Scientist: The target is a bacterial DUF4258 domain-containing protein: MKSEKINLSAHAKRVIFERNIKHKWIEDTINNPDKREPDSTDTSIEHRLKIIEEYGSRVLRVICKKNIEPTLVITTFFDRREKGKLK

The starting antibody Fv is: VH: EVQLQQSGVELVRAGSSVKMSCKASGYTSTSKFFNWVKQRPGQGLEWIGYNNANSGITTYNEKFKGKTTLTVDKSSNTAYMQLRSLTSEDSAVYFCARRNEDNTDGIKEYWGQGTTLTVSS VL: DIQMTQIPSSLSASLGDRVSISCRASQDVTYTHNWYQQKPDGTIKLLIYFTDLLASGVPSRFSGSGSGTDYSLTISNLEQEDIATYFCQQQYDSYTTFGGGTKLEIK

Folding the sequences together gives this model.
């Protein structure tokens, strides 16, 4: 299976490093999200969410630009409000 | 200024346990990741695991599961590492480290001075 | 686990030289590759994160490059203070691993 290529903004690179987020978690979320949401204010932006079982089953939220190749990740973080709400 | 102050030199007998500390000061961020790294004399760096004080999540290198316990005391902003069933292979310098999470220009990672552990038979 | 192989294990060079250190990962780490410096007194410092981005306060004579499985650290205009051991690190998966280190000496 071929993974979707992703591109990281400068901001995303900083927060991924600072927050100890593994690149594989971002790939898994982009390629096989548990949930997708449109952004509330920008129709070109989508949120992809995935439960990361190896990280206490916390939910990773990846904010990305739609309909661009490769997919641009704008930022990412663990969303505490989503814990226990997916699936 | 961010500082990581580690506990002092430990000389302990084989078979016993030891608990060392890493106290963080100067942090204002909401995220409190503590990474732990082992270095045996004349050897390279080996990642032990990390602990997130806010979530309570601890992630271990598989090699150190069962050997180590990582904890954090939120009130004192102090991370602890306990090593059990000590052998001579546990003699090393142990470092803690944290990354700057202020989302400012420039990335920094802060390292403690290391705790030297010597295990005697 | 992702294995990180550094070459050379040790290196001797002269002041003002340009040196390069190689780090090969056992699988594609997709630019999630960092470099660290350990001075002879044991102190450790982040140099490069995300392949080629300098950490705060790191001199521009340090640079990183690479992609996929192959990464390198280059030190231009070598200075006395650059005597150290250098380690690569991957942050791709859950099991962060370091390379074996490269000891740099100045003649």
């Amino acid at each position: 299976m071929k993974s979707e290529k992703i591109n990281l903004s400068a901001h995303a690179k900083r927060v991924i490093f600072e927050r100890n987020i593994k690149h594989k978690w971002i790939e898994d979320t982009i390629n096989n999200p548990d949930k997708r949401e449109p952004d509330s204010t920008d129709t070109s932006i989508e949120h992809r969410l995935k439960i990361i079982e190896e990280y206490g089953s916390r939910v990773l939220r990846v904010i990305c630009k739609k309909n661009i190749e490769p997919t641009l990740v704008i930022t990412t973080f663990f969303d505490r409000r989503e814990k226990g709400k997916l699936k | 200024e961010v500082q990581l102050q580690q506990s002092g030199v430990e000389l302990v007998r084989a078979g016993s346990s030891v608990k060392m500390s890493c106290k963080a000061s100067g942090y204002t961020s909401t995220s409190k990741f503590f990474n732990w790294v082992k270095q045996r004399p004349g050897q390279g760096l080996e990642w032990i695991g990390y602990n997130n004080a806010n979530s309570g999540i601890t992630t271990y290198n598989e090699k150190f599961k069962g050997k180590t316990t990582l904890t954090v005391d939120k009130s004192s902003n102090t991370a602890y590492m306990q090593l059990r069933s000590l052998t001579s292979e546990d003699s090393a310098v142990y470092f803690c480290a944290r990354r700057n999470e202020d989302n400012t220009d420039g990335i920094k990672e802060y390292w403690g001075q290391g705790t030297t552990l010597t295990v005697s038979s | 686990d992702i294995q990180m192989t550094q070459i050379p294990s040790s290196l001797s060079a002269s002041l003002g030289d340009r040196v390069s250190i190689s780090c090969r990962a056992s699988q594609d780490v997709t630019y999630t590759h960092n470099w660290y410096q350990q001075k002879p007194d044991g102190t450790i410092k982040l140099l490069i994160y995300f392949t080629d981005l300098l950490a705060s306060g790191v001199p521009s004579r340090f640079s990183g490059s690479g992609s996929g499985t192959d990464y390198s650290l280059t030190i231009s205009n070598l200075e006395q203070e650059d005597i150290a051991t250098y380690f690569c690190q991957q942050q791709y998966d859950s099991y962060t691993t370091f390379g074996g280190g490269t000891k740099l000496e100045i003649k």

Where do they meet?

Colleague: Mainly along the target's largely helical stretch from K13 to E27, plus E54 to R58 nearby. Numbering is sequential along each chain; antibody residues carry VH or VL, and unprefixed residues are the target's. Every structure and binding effect here comes from a predictive model, with no laboratory measurement behind it.

Scientist: Would VH I57L make the complex more or less stable?

Colleague: About equally stable, by prediction. Leucine rests against Y55, G56 and R58 just as isoleucine does, so this CDR-H2 position seems to accept either hydrophobic shape. The starting design remains the current lead.

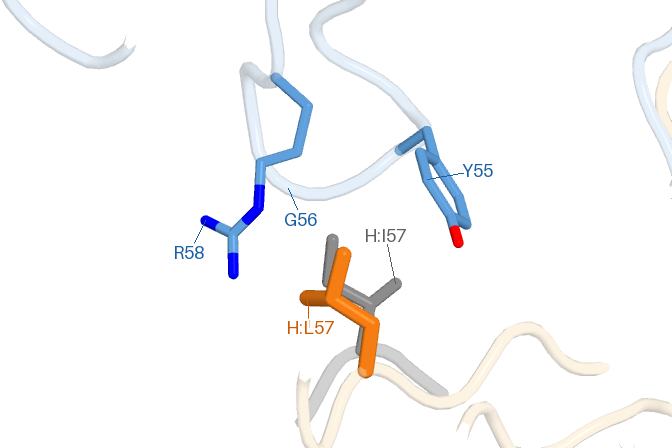
VH I57L beside Y55, G56 and R58, with the old side chain gray, the new one orange and target residues blue. Each close-up shows one of several predicted models, with close polar atoms joined by dashes; only those that persist from model to model count as bonds in the text.

Scientist: VH N35S with VL Y92I: keep or toss?

Colleague: Toss; predicted binding worsens. VH N35 hydrogen-bonds to N20, while VL Y92 in CDR-L3 lies along H23, K24 and E27, bonding to the backbone of the first two and to E27. Neither replacement holds a steady contact, so either loss could be responsible.

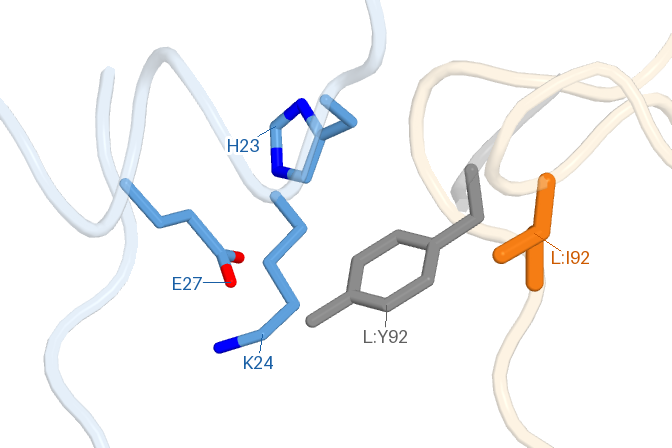
VL Y92I with H23, K24 and E27.

Scientist: Is the variant with VH S55Y and VH I107Y expected to bind less well than the current lead?

Colleague: Yes, it is predicted to bind much more weakly. In the current lead, VH S55 makes a backbone hydrogen bond with R58, and VH I107 in CDR-H3 nestles against R14, F17 and E18. The variant has no reliable docked arrangement, so crowding by either tyrosine is only a guess.

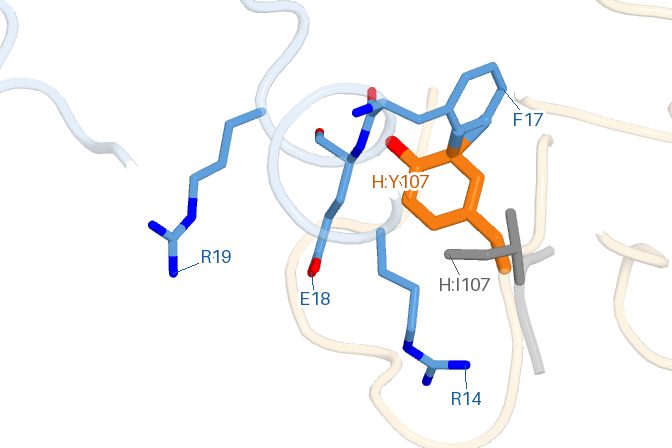
VH I107Y with R14, F17, E18 and R19.

Scientist: Is VH E109F better, worse or the same?

Colleague: Worse, in the prediction. The CDR-H3 glutamate only grazes F17, and phenylalanine does settle against that ring. But VH E101 leaves E18, and VL T96 loses its hydrogen bond to K22. The aromatic contact may come at the expense of the surrounding fit.

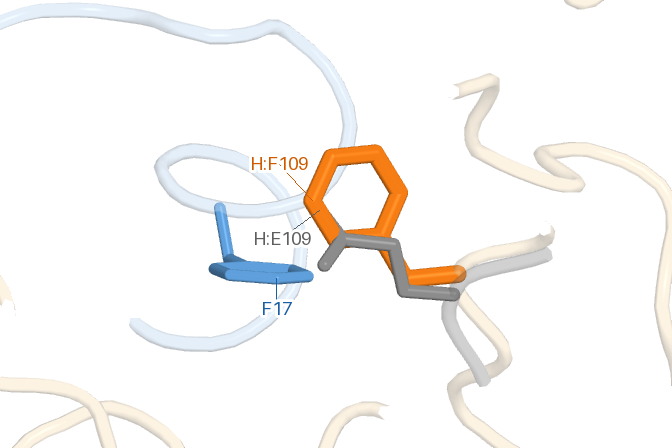
VH E109F beside F17.

Scientist: What affinity change is expected from VH R99K with VH N100K?

Colleague: None to speak of is expected. Lysine at VH 99 stays positive and reproduces arginine's contacts with F17 and E18, including hydrogen bonds to the F17 backbone and N20. VH 100 merely loses a faint brush with E18. We leave both behind.

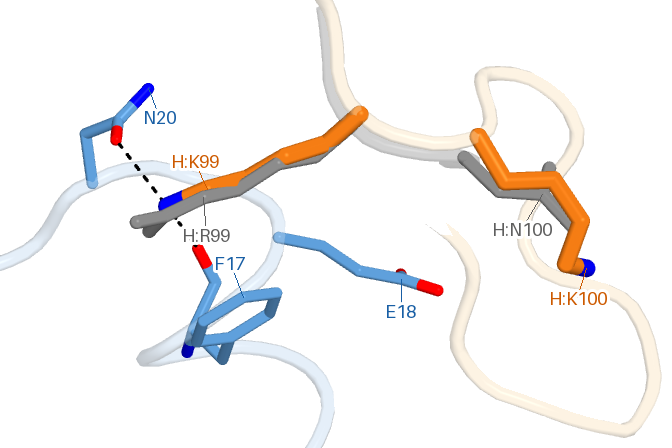
VH R99K and VH N100K with F17, E18 and N20.

Scientist: Good or bad for binding: VH R99P?

Colleague: Good, the model says, and it becomes the current lead. Proline gives up arginine's hydrogen bonds and touches just E18, while VL Y49 gains contact with R14. Contacts alone don't explain the improvement; proline's rigid ring may steady the base of CDR-H3.

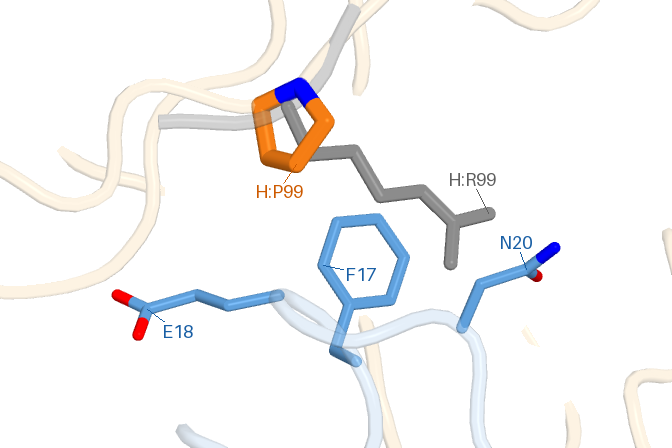
VH R99P with F17, E18 and N20.

Scientist: If VL T32S and VL F50Y go in, is the complex more or less stable?

Colleague: More stable, as modelled, so both join the current lead. Serine keeps threonine's contact with H23. In CDR-L2, phenylalanine covers L8 and K13, whereas tyrosine also reaches I16 and H23. That wider coverage is a plausible cause, though the mutations aren't separated.

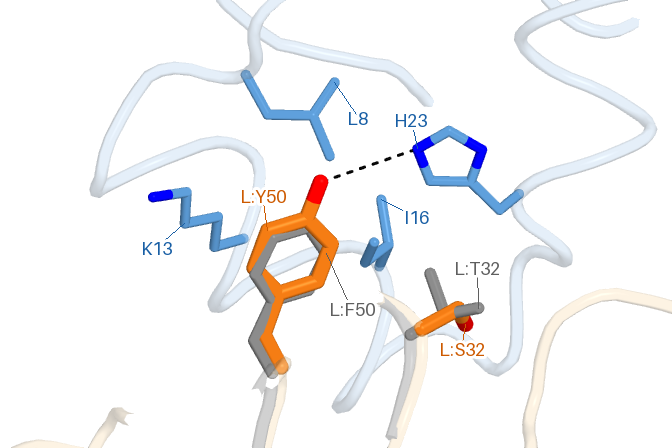
VL F50Y and VL T32S with L8, K13, I16 and H23.

Scientist: Keep or toss VL Y92T with VL D93W?

Colleague: Toss; predicted binding is far worse, and no trustworthy docking emerges. The pair removes the tyrosine lying along H23, K24 and E27, and puts a bulky ring where aspartate only skims the positive K22 and K24. Either could unsettle CDR-L3.

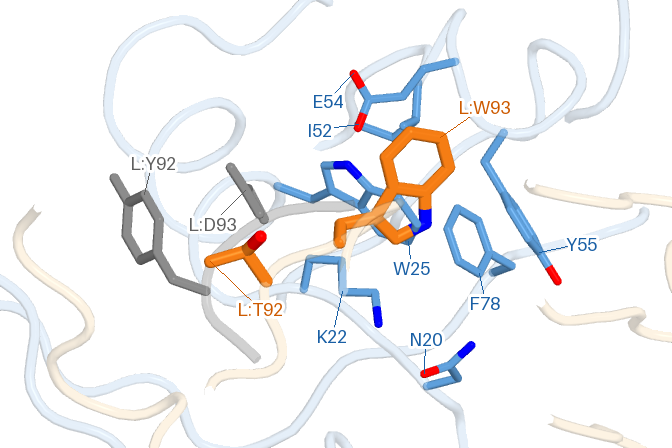
VL D93W and VL Y92T laid onto the earlier design's pose, with target residues including K22, W25 and E54.

Scientist: Would VH I57E be expected to bind less well than the current lead?

Colleague: Yes, the predicted binding is weaker. Isoleucine leans on Y55, G56 and R58; glutamate hardly reaches R58 or R80, despite their opposite charge. VL S94 also loses its bond to E54. Since leucine is tolerated, this patch seems to prefer nonpolar contact.

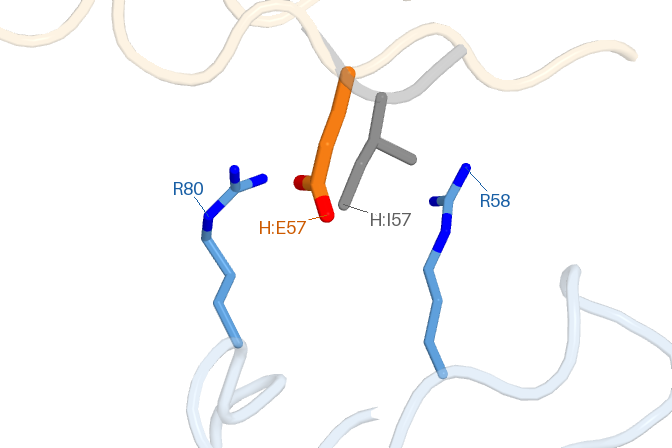
VH I57E with R58 and R80, the old binder laid onto the new pose.

Scientist: Is VH Y50I with VL Q91N better, worse or the same?

Colleague: Better, by prediction, and both enter the current lead. Isoleucine keeps tyrosine's contact with N20 but lets go of Y55. VL 91 trades contact with F17 for a hydrogen bond to K22, and VL D93 settles against K24. The shorter amide may suit that lysine, but neither mutation can take sole credit.

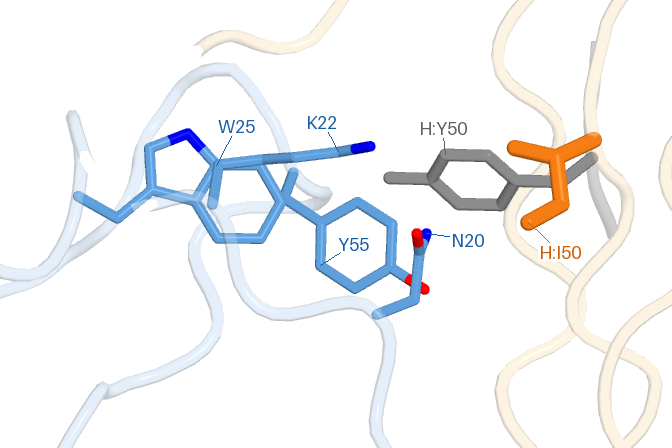
VH Y50I with N20, K22, W25 and Y55.

Scientist: What is the expected affinity change for VL S94T?

Colleague: Essentially none is expected. Serine hydrogen-bonds to E54; threonine instead bonds to W25 and rests against it. That looks like an even exchange, and serine stays.

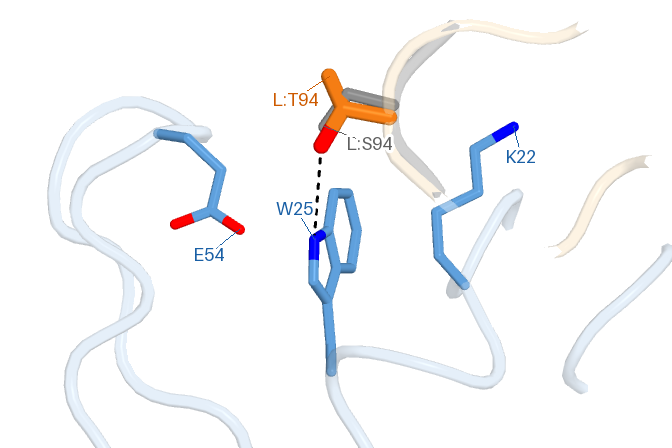
VL S94T with K22, W25 and E54.

Scientist: Good or bad: VH F33D with VH N103H?

Colleague: Neither, as computed, so we pass. In CDR-H1, phenylalanine lies against R19 and N20, while aspartate hydrogen-bonds to N20 and Y55. VH N52 loses its own bond to Y55, perhaps offsetting the gain. VH 103 only grazes E18 either way.

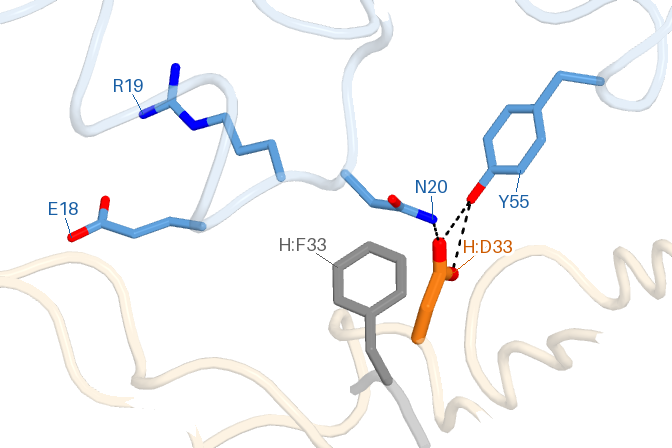
VH F33D with E18, R19, N20 and Y55.

Scientist: Does VL Y50N leave the complex more or less stable?

Colleague: Less stable, the model predicts. Tyrosine spans L8, K13, I16 and H23 and hydrogen-bonds to H23. Asparagine offers just a bond to the K13 backbone. This lone mutation suggests that a small polar group cannot replace the ring's broad coverage.

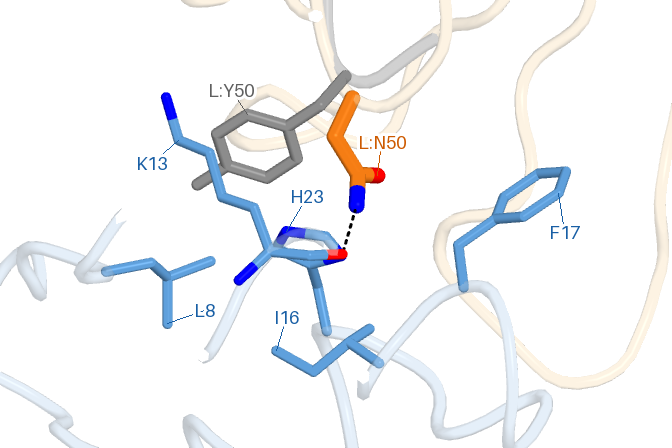
VL Y50N with L8, K13, I16, F17 and H23.

Scientist: VL Y49M with VL S94K: keep or toss?

Colleague: Either; predicted binding is about unchanged, so the current lead stands. Methionine takes over the framework tyrosine's nonpolar contact with F17. Lysine lies against E54 without serine's hydrogen bond, and the opposite charges bring no evident gain. VH I107 also slips off F17 and E18.

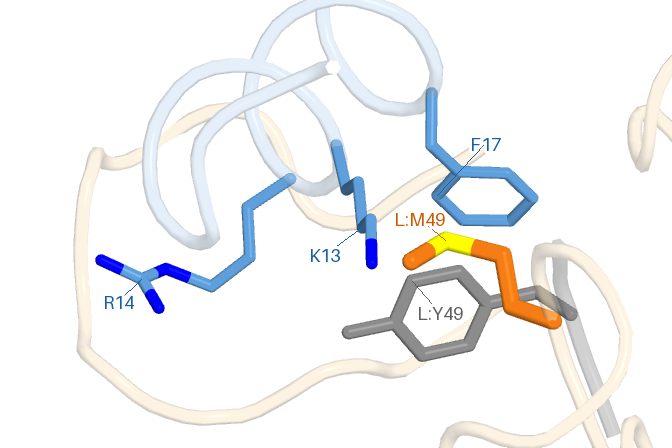
VL Y49M with K13, R14 and F17.

Scientist: Would you anticipate a drop in predicted binding from VH T59S with VH P99Y?

Colleague: Yes, a large drop is predicted. VH 59 only brushes Y55 either way. Tyrosine touches F17 and E18, as proline does in the current lead, and adds a bond to the F17 backbone. However, VH E101 moves against the like-charged E18, and VL Y50 loses packing with H23. Swapping proline for a bulky ring may distort the loop, though the serine could contribute.

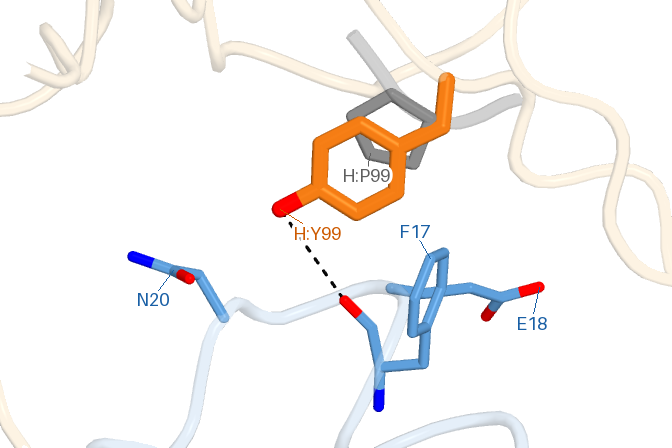
VH P99Y with F17, E18 and N20.

Scientist: Is VH I57V with VL S94N better, worse or the same?

Colleague: The same, by prediction, so neither is adopted. Valine keeps Y55 but loses R58. Asparagine touches W25 and E54, bonding to the E54 backbone. Both positions appear accommodating, provided VH 57 stays hydrophobic.

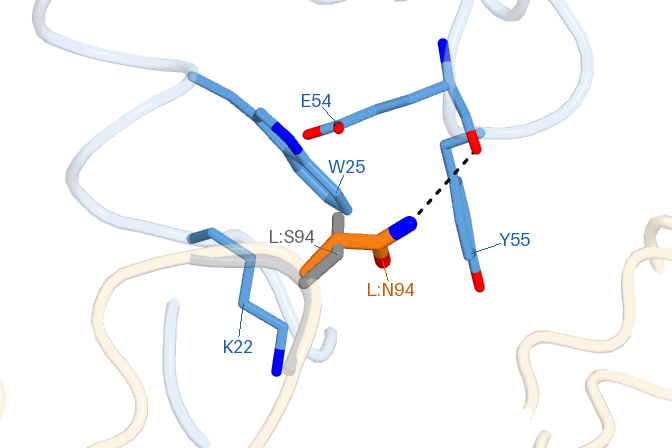
VL S94N with K22, W25, E54 and Y55.

Scientist: What affinity change is expected from VL T30H?

Colleague: No real change is expected. The CDR-L1 threonine already touches H23 and hydrogen-bonds to E27. Histidine does both and leans on E27 too, apparently adding little. Threonine stays.

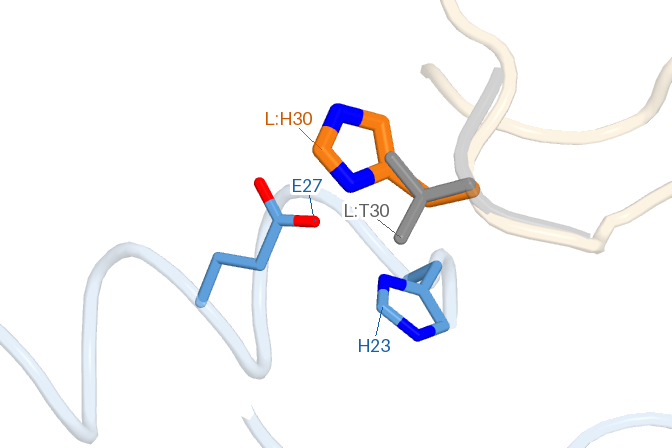
VL T30H with H23 and E27.

Scientist: Good or bad: VL N34I with VL T96Q?

Colleague: Bad, as modelled, so we drop them. Before and after, VL 34 scarcely meets F17 and VL 96 scarcely meets K22. The losses lie elsewhere: VL T30 releases H23 and E27, and VL Y50 loses its bond to H23. The substitutions may shift neighbouring loops.

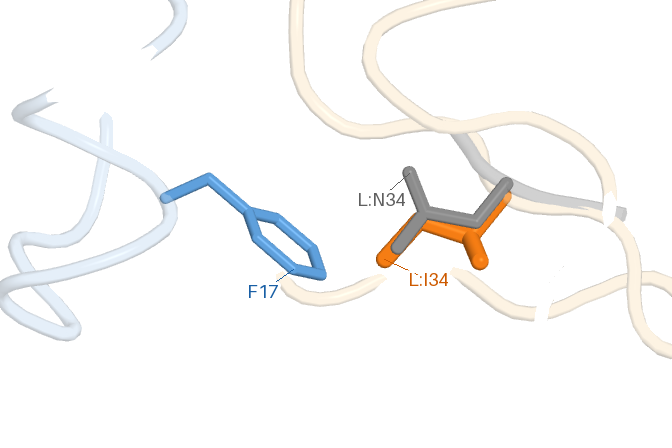
VL N34I beside F17.

Scientist: Which design comes out best overall?

Colleague: The one carrying VH Y50I, VH R99P, VL T32S, VL F50Y and VL Q91N. It is predicted to bind far better than the start, with a confidently modelled interface: VH: EVQLQQSGVELVRAGSSVKMSCKASGYTSTSKFFNWVKQRPGQGLEWIGINNANSGITTYNEKFKGKTTLTVDKSSNTAYMQLRSLTSEDSAVYFCARPNEDNTDGIKEYWGQGTTLTVSS VL: DIQMTQIPSSLSASLGDRVSISCRASQDVTYSHNWYQQKPDGTIKLLIYYTDLLASGVPSRFSGSGSGTDYSLTISNLEQEDIATYFCQQNYDSYTTFGGGTKLEIK

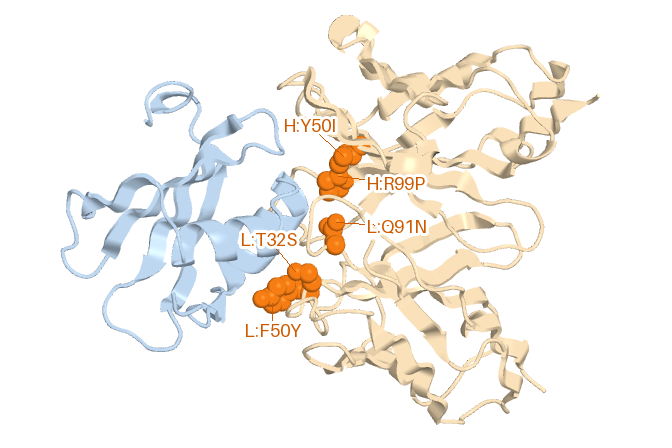
The final complex, target pale blue and binder pale orange, with side chains that differ from the start as orange spheres.

Scientist: So what does this target want from a binder?

Colleague: The predictions favor tyrosine at VL 50, spanning L8, K13, I16 and H23, and retaining VL Y92 along H23, K24 and E27, although that residue is only ever changed alongside another. They favor proline at VH 99, which joins VH I107, VL L46 and VL Y49 in a largely nonpolar surround for F17. VH 57 suits an aliphatic side chain against Y55. Isoleucine at VH 50 beside N20 and asparagine at VL 91 bonding to K22 are favored as a pair, while VL 30 and VL 94 accept different polar residues.

The predictions disfavor glutamate at VH 57, asparagine at VL 50, phenylalanine at VH 109, and the paired mutations that put large rings at VH 55 and 107, VH 99 or VL 93. Even changing VL 34 and 96, which hardly meet the target, can cost predicted binding, and an added hydrogen bond or opposite charge is no guarantee of a gain.